The target is a DUF2087 domain-containing protein from Eubacteriales.

Target sequence: MKSLNNFLDPEGRLVKFPSKRPLQMEALTYLAKKFSPDREYTEREVNELLLEWHTFKDPATLRRELYDRRFLDRDPYGRSYRLKEDFRRSLGGDGQEL

Starting nanobody, numbered sequentially along the chain: QVQLVESGGGVVQAGGSLRLSCAASGSVSKINRMAWYRQAPGNVRRLVAAIIKVNGQMNYEDSVRGRFTISRDNAENTVSLQMNSLKPEDTAIYYCNVRRIVRGYNDYENSWGQGTQVTVSS

Backbone model:
């Protein structure tokens, strides 16, 4: 948490994508938490949400990372995204999120 | 090409309430975020509250959380800020801000209102 804070501006936006894997995973976790659970998003809506939470204007790369690192799932036709079920359940836990 | 018209500012005693309103017109179809910022004398302009169109997420500055409420009407071209339990520290010029998505959803442009003064007397 504290090390990720060096990558956030005062409005909580990611100012660059970290170069080291542990911080990359922290950044992606942070961004994934901005998505509403139990909702589907079009690719455009994913980009719009990511543009709110980062400053370097590259939502396509962040969307791809969220998908590749299994924070987002995508339908077989690529028309909608949603939080992966495993991640979604980890957000709803009350102390059993290990 | 988004025009913003702010209203609702004024002078109020501490503990009082005001409601700011901002109407957007023009190229409004790709507005993805509406927000209020404020600037007190000698300070930088800072975010007060924002609402994101895509999922309705609302973000507040810590000092106003629980006292201020941002809302967007059903037409989604007007954003309001209900300000309750006002303190002298809330005295500032309040600015409406919208972000409009451009360049195939890879970028955005900001538009700003002219600002409306809120003065909270003790």
């Amino acid at each position: 948490m504290k090390s990720l804070n060096n990558f956030l501006d005062p409005e909580g936006r990611l100012v660059k994508f970290p170069s080291k894997r542990p911080l990359q995973m922290e950044a992606l976790t942070y961004l994934a938490k901005k998505f509403s659970p139990d909702r589907e998003y079009t690719e455009r809506e994913v980009n719009e949400l990511l543009l709110e939470w980062h400053t370097f204007k590259d939502p396509a790369t962040l969307r791809r990372e969220l998908y590749d690192r299994r924070f987002l799932d995508r339908d077989p036709y690529g028309r909608s995204y949603r939080l992966k079920e495993d991640f979604r359940r980890s957000l709803g836990g009350d102390g059993q999120e290990l | 090409q988004v025009q913003l018209v702010e209203s609702g500012g004024g002078v109020v005693q501490a503990g009082g309430s005001l409601r700011l309103s901002c109407a957007a017109s023009g190229s409004v179809s790709k507005i993805n975020r509406m927000a209020w910022y404020r600037q007190a004398p000698g300070n930088v302009r800072r975010l007060v509250a924002a609402i994101i169109k895509v999922n309705g997420q609302m973000n507040y500055e810590d000092s106003v959380r629980g006292r201020f409420t941002i809302s967007r009407d059903n037409a989604e071209n007007t954003v309001s800020l209900q300000m309750n339990s006002l303190k002298p520290e809330d005295t500032a010029i309040y600015y409406c801000n919208v972000r409009r998505i451009v360049r195939g959803y890879n970028d955005y442009e900001n538009s700003w209102g002219q600002g409306t003064q809120v003065t909270v007397s003790s």

All structures and binding changes here are computed from predicted interfaces, and none is measured.

## Round 1: V54L/N59H/R99H

Predicted status of V54L/N59H/R99H: affinity greatly diminished versus the starting nanobody, which remains the working design. In the binder's CDR2, Val54 rests against target Tyr41 and Glu45 and hydrogen-bonds through its backbone to Arg39, while Asn59 lies against target Trp53. In CDR3, Arg99 forms a salt bridge with target Glu52.

The variant cannot be placed reliably on the target. A mostly neutral histidine is probably a poor substitute in a salt bridge, but the mutations arrive together and none can be singled out.

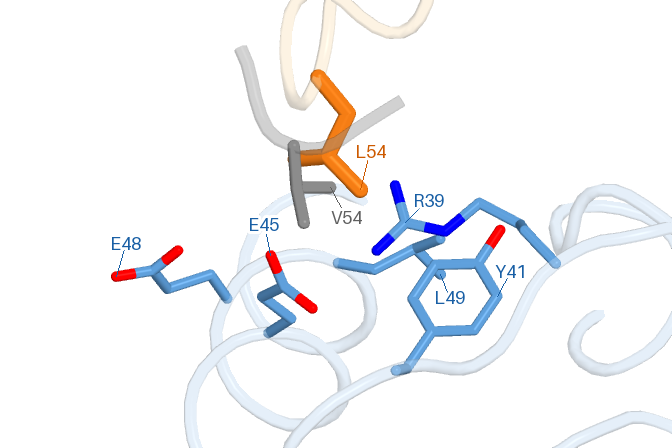
V54L near target Arg39, Tyr41 and Glu45, with the old side chain gray, the new one orange and target residues blue. The close-ups each come from a single predicted structure, whose polar contacts are dashed; the discussion ignores those that don't recur across predictions.

## Round 2: R33P

In simulations of the complex, the R33P variant binds far less favorably than the working design. Arg33, in CDR1, forms salt bridges with the target's Glu11, in a loop, and Glu52, in a helix. Proline has no charge to offer these carboxylates, and it also constrains the backbone. Either effect could explain why no dependable binding geometry emerges.

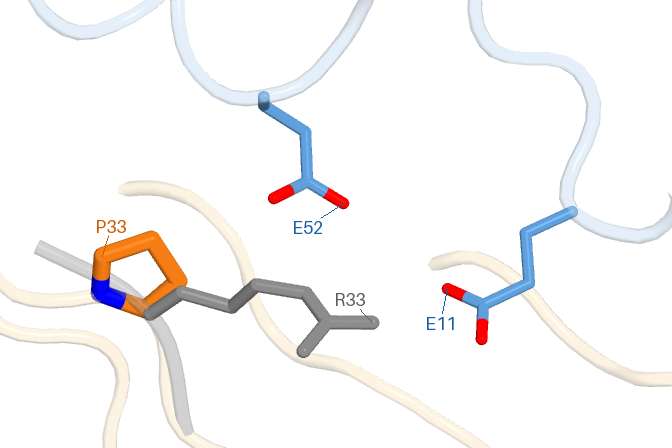
R33P overlaid on the earlier design's pose, beside target Glu11 and Glu52.

## Round 3: N55E

Predicted affinity for N55E: a steep decline from the working design. The binder's Asn55, in CDR2, hydrogen-bonds to the backbone of target Lys34 and leans on Tyr41. An asparagine amide can donate a hydrogen bond, whereas a glutamate carboxylate is longer, charged and only an acceptor. That mismatch is a plausible cause, although the variant's placement is too uncertain to show it.

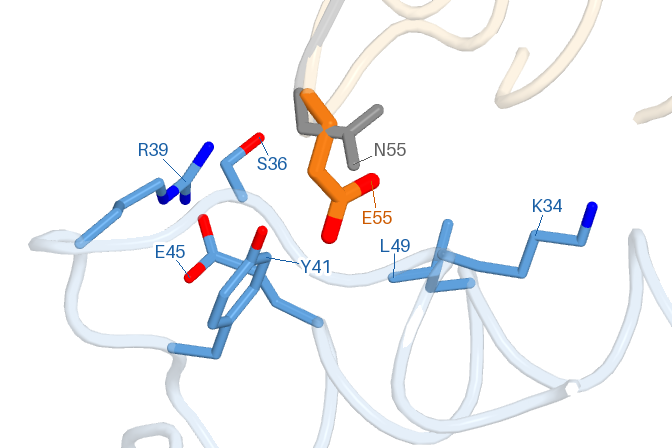
N55E overlaid on the earlier design's pose, near target Lys34 and Tyr41.

## Round 4: I52A/N106R/D107Y

If the binder undergoes I52A/N106R/D107Y, its complex with the target is expected to form much less readily. Ile52, in CDR2, sits against target Leu49, Glu52 and Trp53. In CDR3, Asn106 only grazes target Leu51, Lys57 and Pro59, while Asp107 forms a salt bridge with Lys57.

Alanine removes most of a hydrophobic side chain, tyrosine removes the lysine's charge partner, and arginine brings a like charge near that lysine. Any of these might contribute, and there is no trustworthy model of the complex to help separate them.

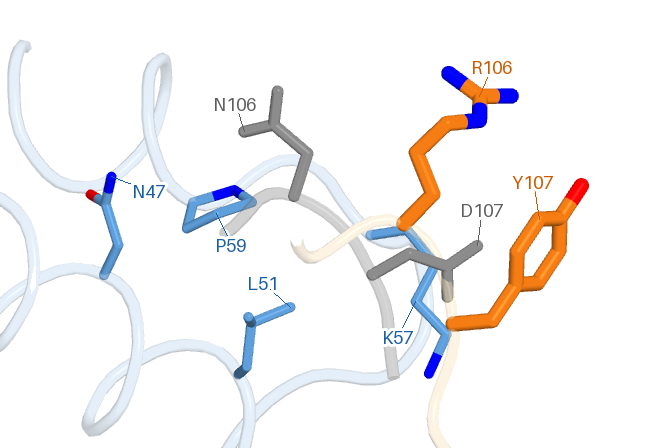
D107Y and N106R with target Asn47, Leu51, Lys57 and Pro59.

## Round 5: R33K

Predicted binding to the target after R33K: essentially unchanged. Lysine keeps the salt bridge to target Glu11 and still lies against Glu52, though it no longer pairs with that residue's charge. Elsewhere, binder Tyr108 loses its hydrogen bond to target Arg13. Compared with proline, this suggests that a long, positive side chain matters more than arginine's exact geometry. The working design keeps Arg33.

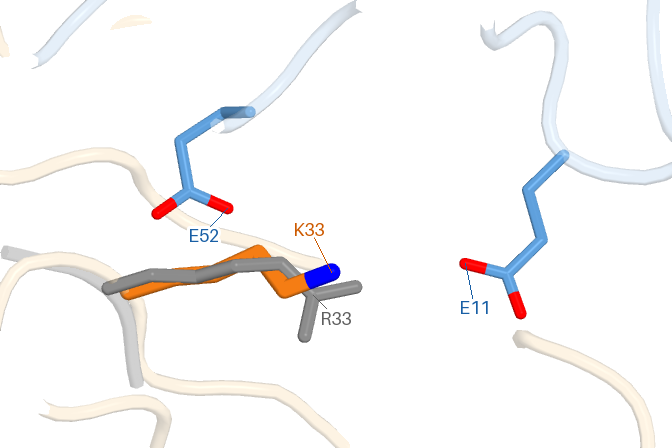
R33K beside target Glu11 and Glu52.

## Round 6: V54I

The computed outcome of V54I is no real change in binding. Like valine, isoleucine contacts target Tyr41 and Glu45, and the backbone hydrogen bond to Arg39 persists. Both residues are hydrophobic and beta-branched, and the extra carbon appears to fit without adding anything useful. Val54 stays.

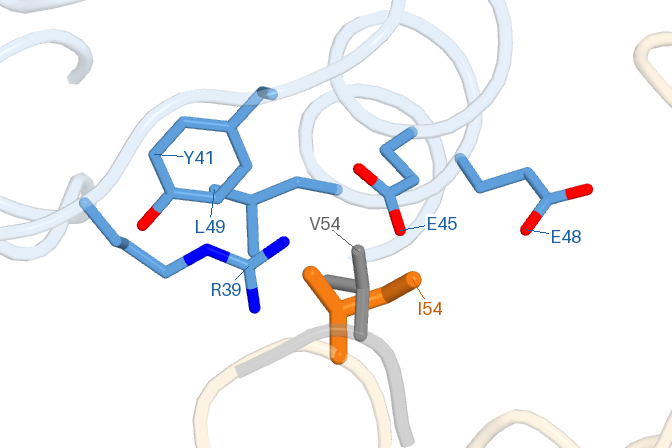
V54I among target Arg39, Tyr41, Glu45, Glu48 and Leu49.

## Round 7: N32S

Predicted status of N32S: affinity improved over the working design. In CDR1, Asn32 hydrogen-bonds to the backbone of target Glu48, and serine trades this for a hydrogen bond to Glu52. A short hydroxyl side chain may be better placed for this acidic stretch of helix, where binder Arg33 and Arg99 also converge. Ser32 is carried forward into the working design.

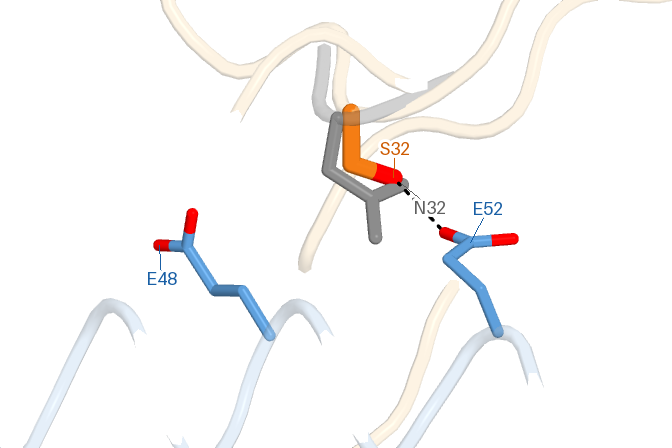
N32S beside target Glu48 and Glu52.

## Round 8: R99Q

In simulations, the R99Q variant binds much less favorably than the working design. With Ser32 in place, binder Arg99 forms salt bridges with target Glu11 and Glu52, while lying close to the like charge of target Arg13. Glutamine would relieve that repulsion but give up the bridges, and the variant has no convincing pose. The attraction to the glutamates seems to outweigh the cost of the neighboring arginine.

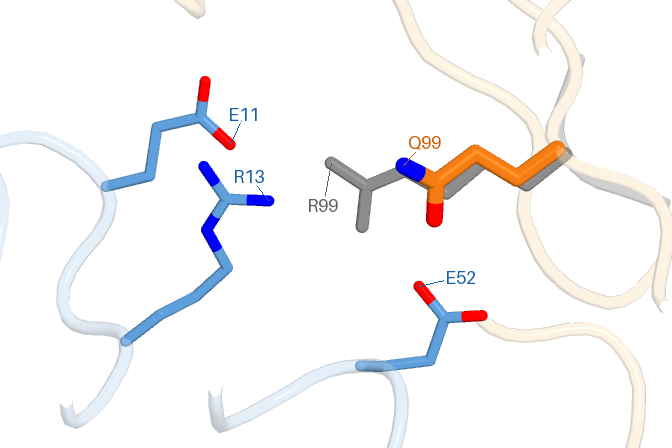
R99Q overlaid on the earlier design's pose, near target Glu11, Arg13 and Glu52.

## Round 9: N55E

Predicted affinity for N55E, now on the Ser32 background: a large decline from the working design. Here binder Asn55 hydrogen-bonds to target Tyr41 as well as to the Lys34 backbone. Glutamate again leaves the complex without a reliable geometry, reinforcing the inference that this site suits a compact, neutral amide.

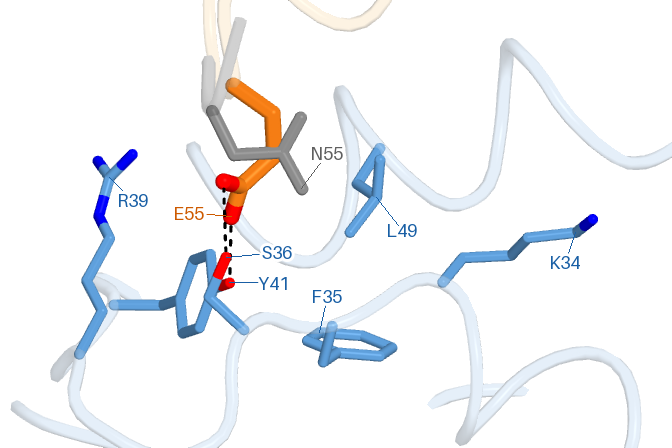
N55E near target Lys34, Phe35 and Tyr41.

## Round 10: N59K

If the binder undergoes N59K, the complex is predicted to form about as readily as before. Asn59 simply rests on target Trp53. Lysine keeps that contact and adds a salt bridge to Glu52 and a hydrogen bond to the Glu11 backbone. Nearby, binder Val54 replaces Ile52 against target Leu49, and binder Gln57 gains a hydrogen bond to the target's Lys34 backbone.

The added contacts bring no computed benefit, perhaps because the binder's arginines already serve Glu52. Asn59 stays.

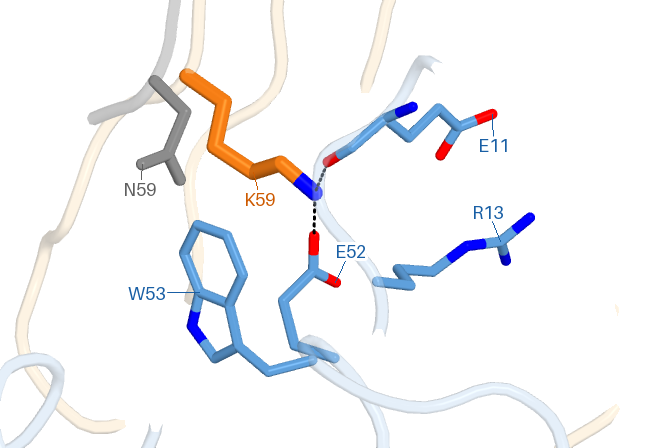
N59K with target Glu11, Arg13, Glu52 and Trp53.

## Round 11: K30Q/R33N/R99I

Modelled binding after K30Q/R33N/R99I: sharply reduced. Replacing Lys30 in CDR1 removes a like charge near target Arg44, which in principle could help. However, the other mutations strip away the arginines that pair with target Glu11 and Glu52, and no credible pose remains. Their loss is the likely cause, so the effect of K30Q alone is unknown.

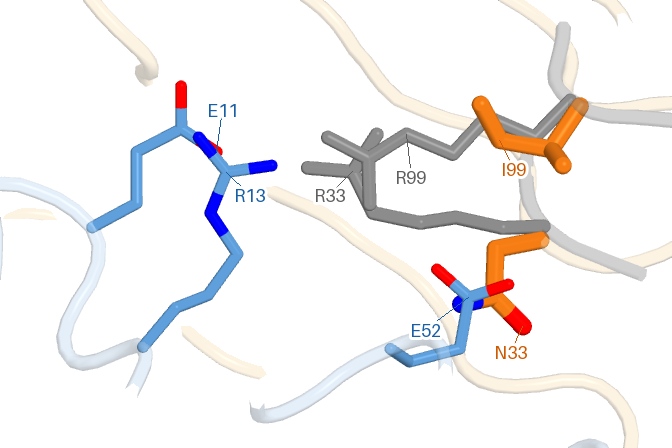
R33N and R99I overlaid on the earlier design's pose, near target Glu11, Arg13 and Glu52.

## Round 12: V54I

The predicted outcome of V54I, this time alongside Ser32, is no appreciable change in binding. Isoleucine retains the backbone hydrogen bond to target Arg39 and the contact with Glu45, but no longer rests on Tyr41. That particular contact therefore seems dispensable. The working design keeps valine.

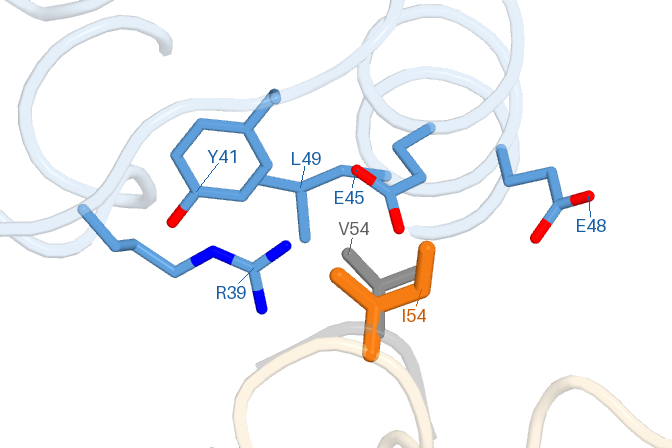
V54I near target Arg39, Tyr41 and Glu45.

## Round 13: R33N/N59Y/N106H

Predicted status of R33N/N59Y/N106H: affinity much diminished versus the working design. Binder Asn59 and Asn106, which touch target Trp53 and Pro59 respectively, become bulkier rings, and position 33 loses the charge it presents to target Glu11 and Glu52. The variant's position on the target is unresolved. R33N is a reasonable suspect given the earlier rounds, but the rings may also contribute.

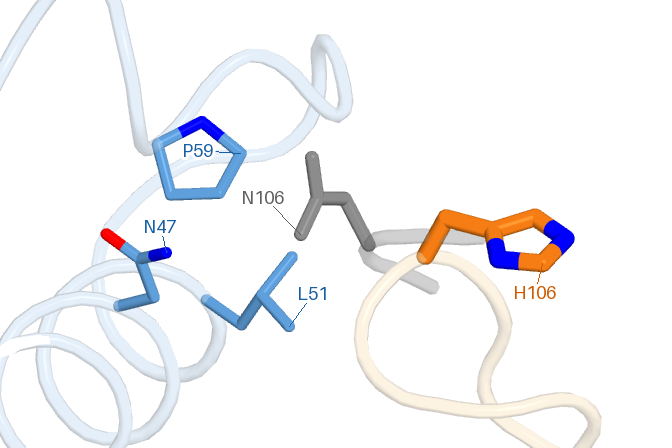
N106H overlaid on the earlier design's pose, near target Asn47, Leu51 and Pro59.

## Round 14: R99Y

In simulations, the R99Y variant binds far less favorably than the working design. Tyrosine is large and can donate a hydrogen bond, yet it cannot reproduce arginine's salt bridges to target Glu11 and Glu52. As with glutamine, the model finds no secure placement. Size and polarity apparently do not replace positive charge here.

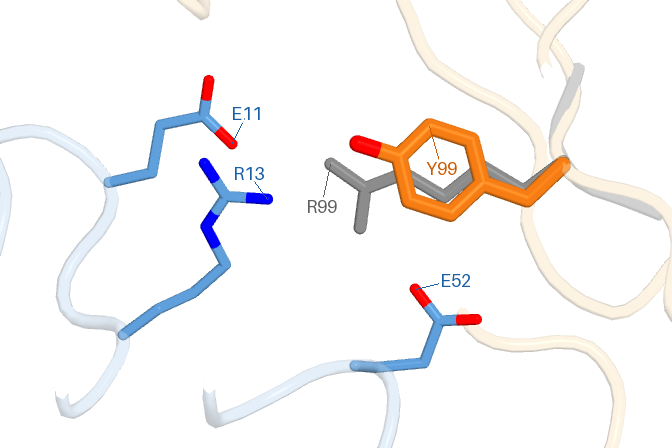
R99Y overlaid on the earlier design's pose, near target Glu11, Arg13 and Glu52.

## Round 15: R33L

Computed affinity for R33L: a large decline from the working design. Leucine still lies against target Glu52, but the salt bridges to that residue and Glu11 are gone. Elsewhere, binder Tyr105 gains contact with target Glu48, and binder Gln57 loses contact with Trp53.

Leucine lacks proline's backbone constraint, so this is a cleaner test than round 2. Read together with lysine's result, it points to charge as the main requirement at position 33.

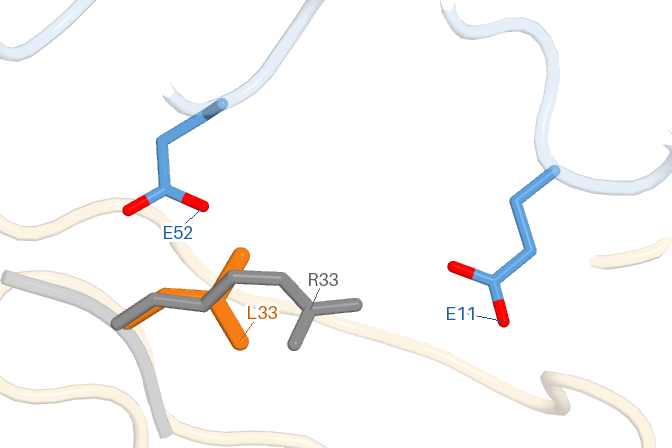
R33L beside target Glu11 and Glu52.

## Round 16: S32T/I52M/N55V

If the binder undergoes S32T/I52M/N55V, the complex is expected to form far less readily. Thr32 touches target Glu48 but lacks serine's hydrogen bond to Glu52. Met52 keeps contact with target Leu49 and Glu52 but not Trp53. Val55 rests on target Tyr41, without asparagine's hydrogen bonds to that residue and the Lys34 backbone.

Binder Val54 and Gln57 also lose their contacts with target Tyr41 and Trp53, respectively. Replacing specific hydrogen bonds with simple packing probably hurts, although each mutation's share is unknown.

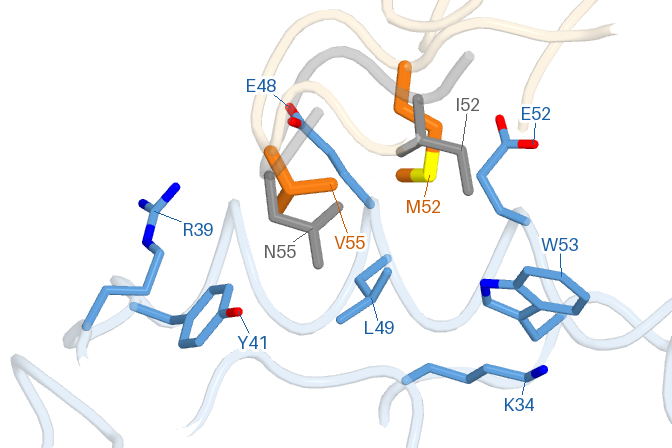
N55V and I52M near target Lys34, Tyr41, Leu49, Glu52 and Trp53.

## Round 17: K53R/I101V/Y108T

Predicted binding after K53R/I101V/Y108T: improved. In CDR2, Lys53 has no steady partner, whereas arginine forms a salt bridge with target Glu48. In CDR3, Val101 preserves isoleucine's contact with Glu48, and Thr108 stays against target Leu51 while giving up tyrosine's hydrogen bond to Arg13. Binder Tyr105 gains contact with Glu48, while binder Ile52 leaves target Leu49 and binder Gln57 leaves Trp53.

The new salt bridge is an appealing explanation, but no variant isolates it. All three mutations enter the working design.

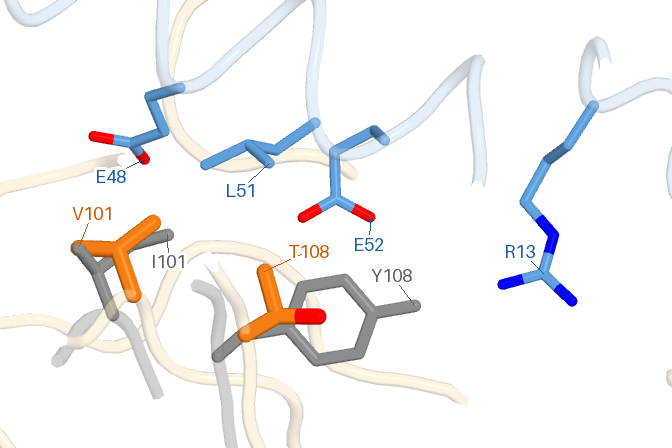
Y108T and I101V with target Arg13, Glu48, Leu51 and Glu52.

## Round 18: I52V

The modelled outcome of I52V is no real change in binding. Binder Ile52 now contacts target Glu52 and Trp53, and the shorter valine reaches only Glu52. This position's contact with the tryptophan thus appears to contribute little in this background. Ile52 is retained.

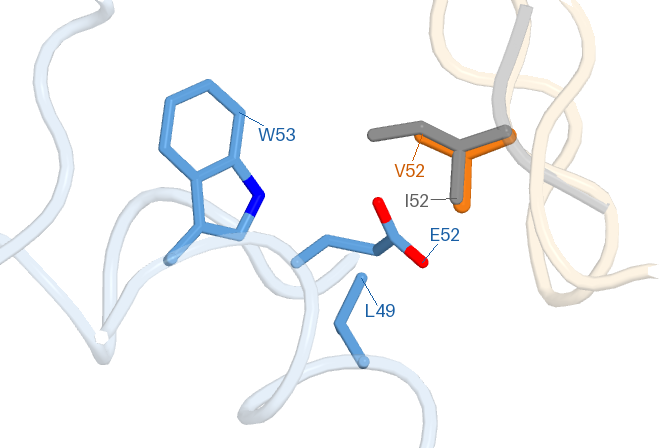
I52V near target Leu49, Glu52 and Trp53.

## The final design

The best design overall carries N32S/K53R/I101V/Y108T. It has a confidently modelled interface and is predicted to bind far better than the starting nanobody.

Final sequence: QVQLVESGGGVVQAGGSLRLSCAASGSVSKISRMAWYRQAPGNVRRLVAAIIRVNGQMNYEDSVRGRFTISRDNAENTVSLQMNSLKPEDTAIYYCNVRRVVRGYNDTENSWGQGTQVTVSS

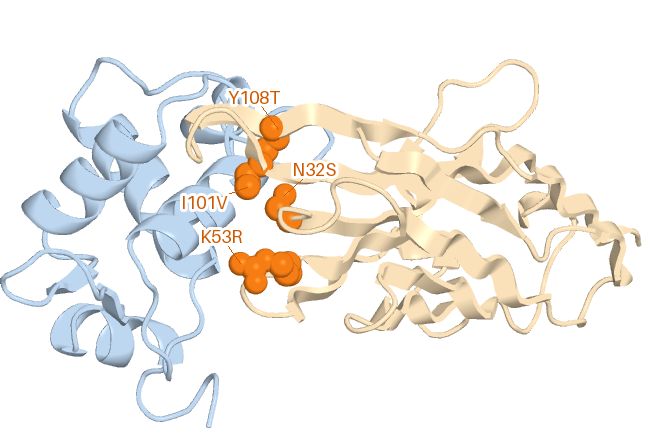
The whole final complex, with the target pale blue, the binder pale orange and side chains that differ from the start as orange spheres.

## What the target wants

Above all, the predictions favor positive charge facing target Glu11 and Glu52. Binder position 33 accepts arginine or lysine, and position 99 favors arginine over every replacement tried. They also favor a small hydrogen-bond donor, serine, at 32 and asparagine at 55, facing the target's Lys34 backbone. Around target Glu48, Arg53 and Val101 are favored as a set with Thr108, which lies against Leu51.

Binder positions 52 and 54 tolerate either valine or isoleucine. Framework Tyr37 and Leu47 meet target Glu11, Tyr105 lies against target Arg44 and Glu48, and Asp107 pairs with target Lys57, though none of these binder residues is tested alone.

The predictions argue against neutral residues at 33 or 99, against glutamate at 55, and against assuming that extra contacts, such as those of Lys59, mean stronger binding.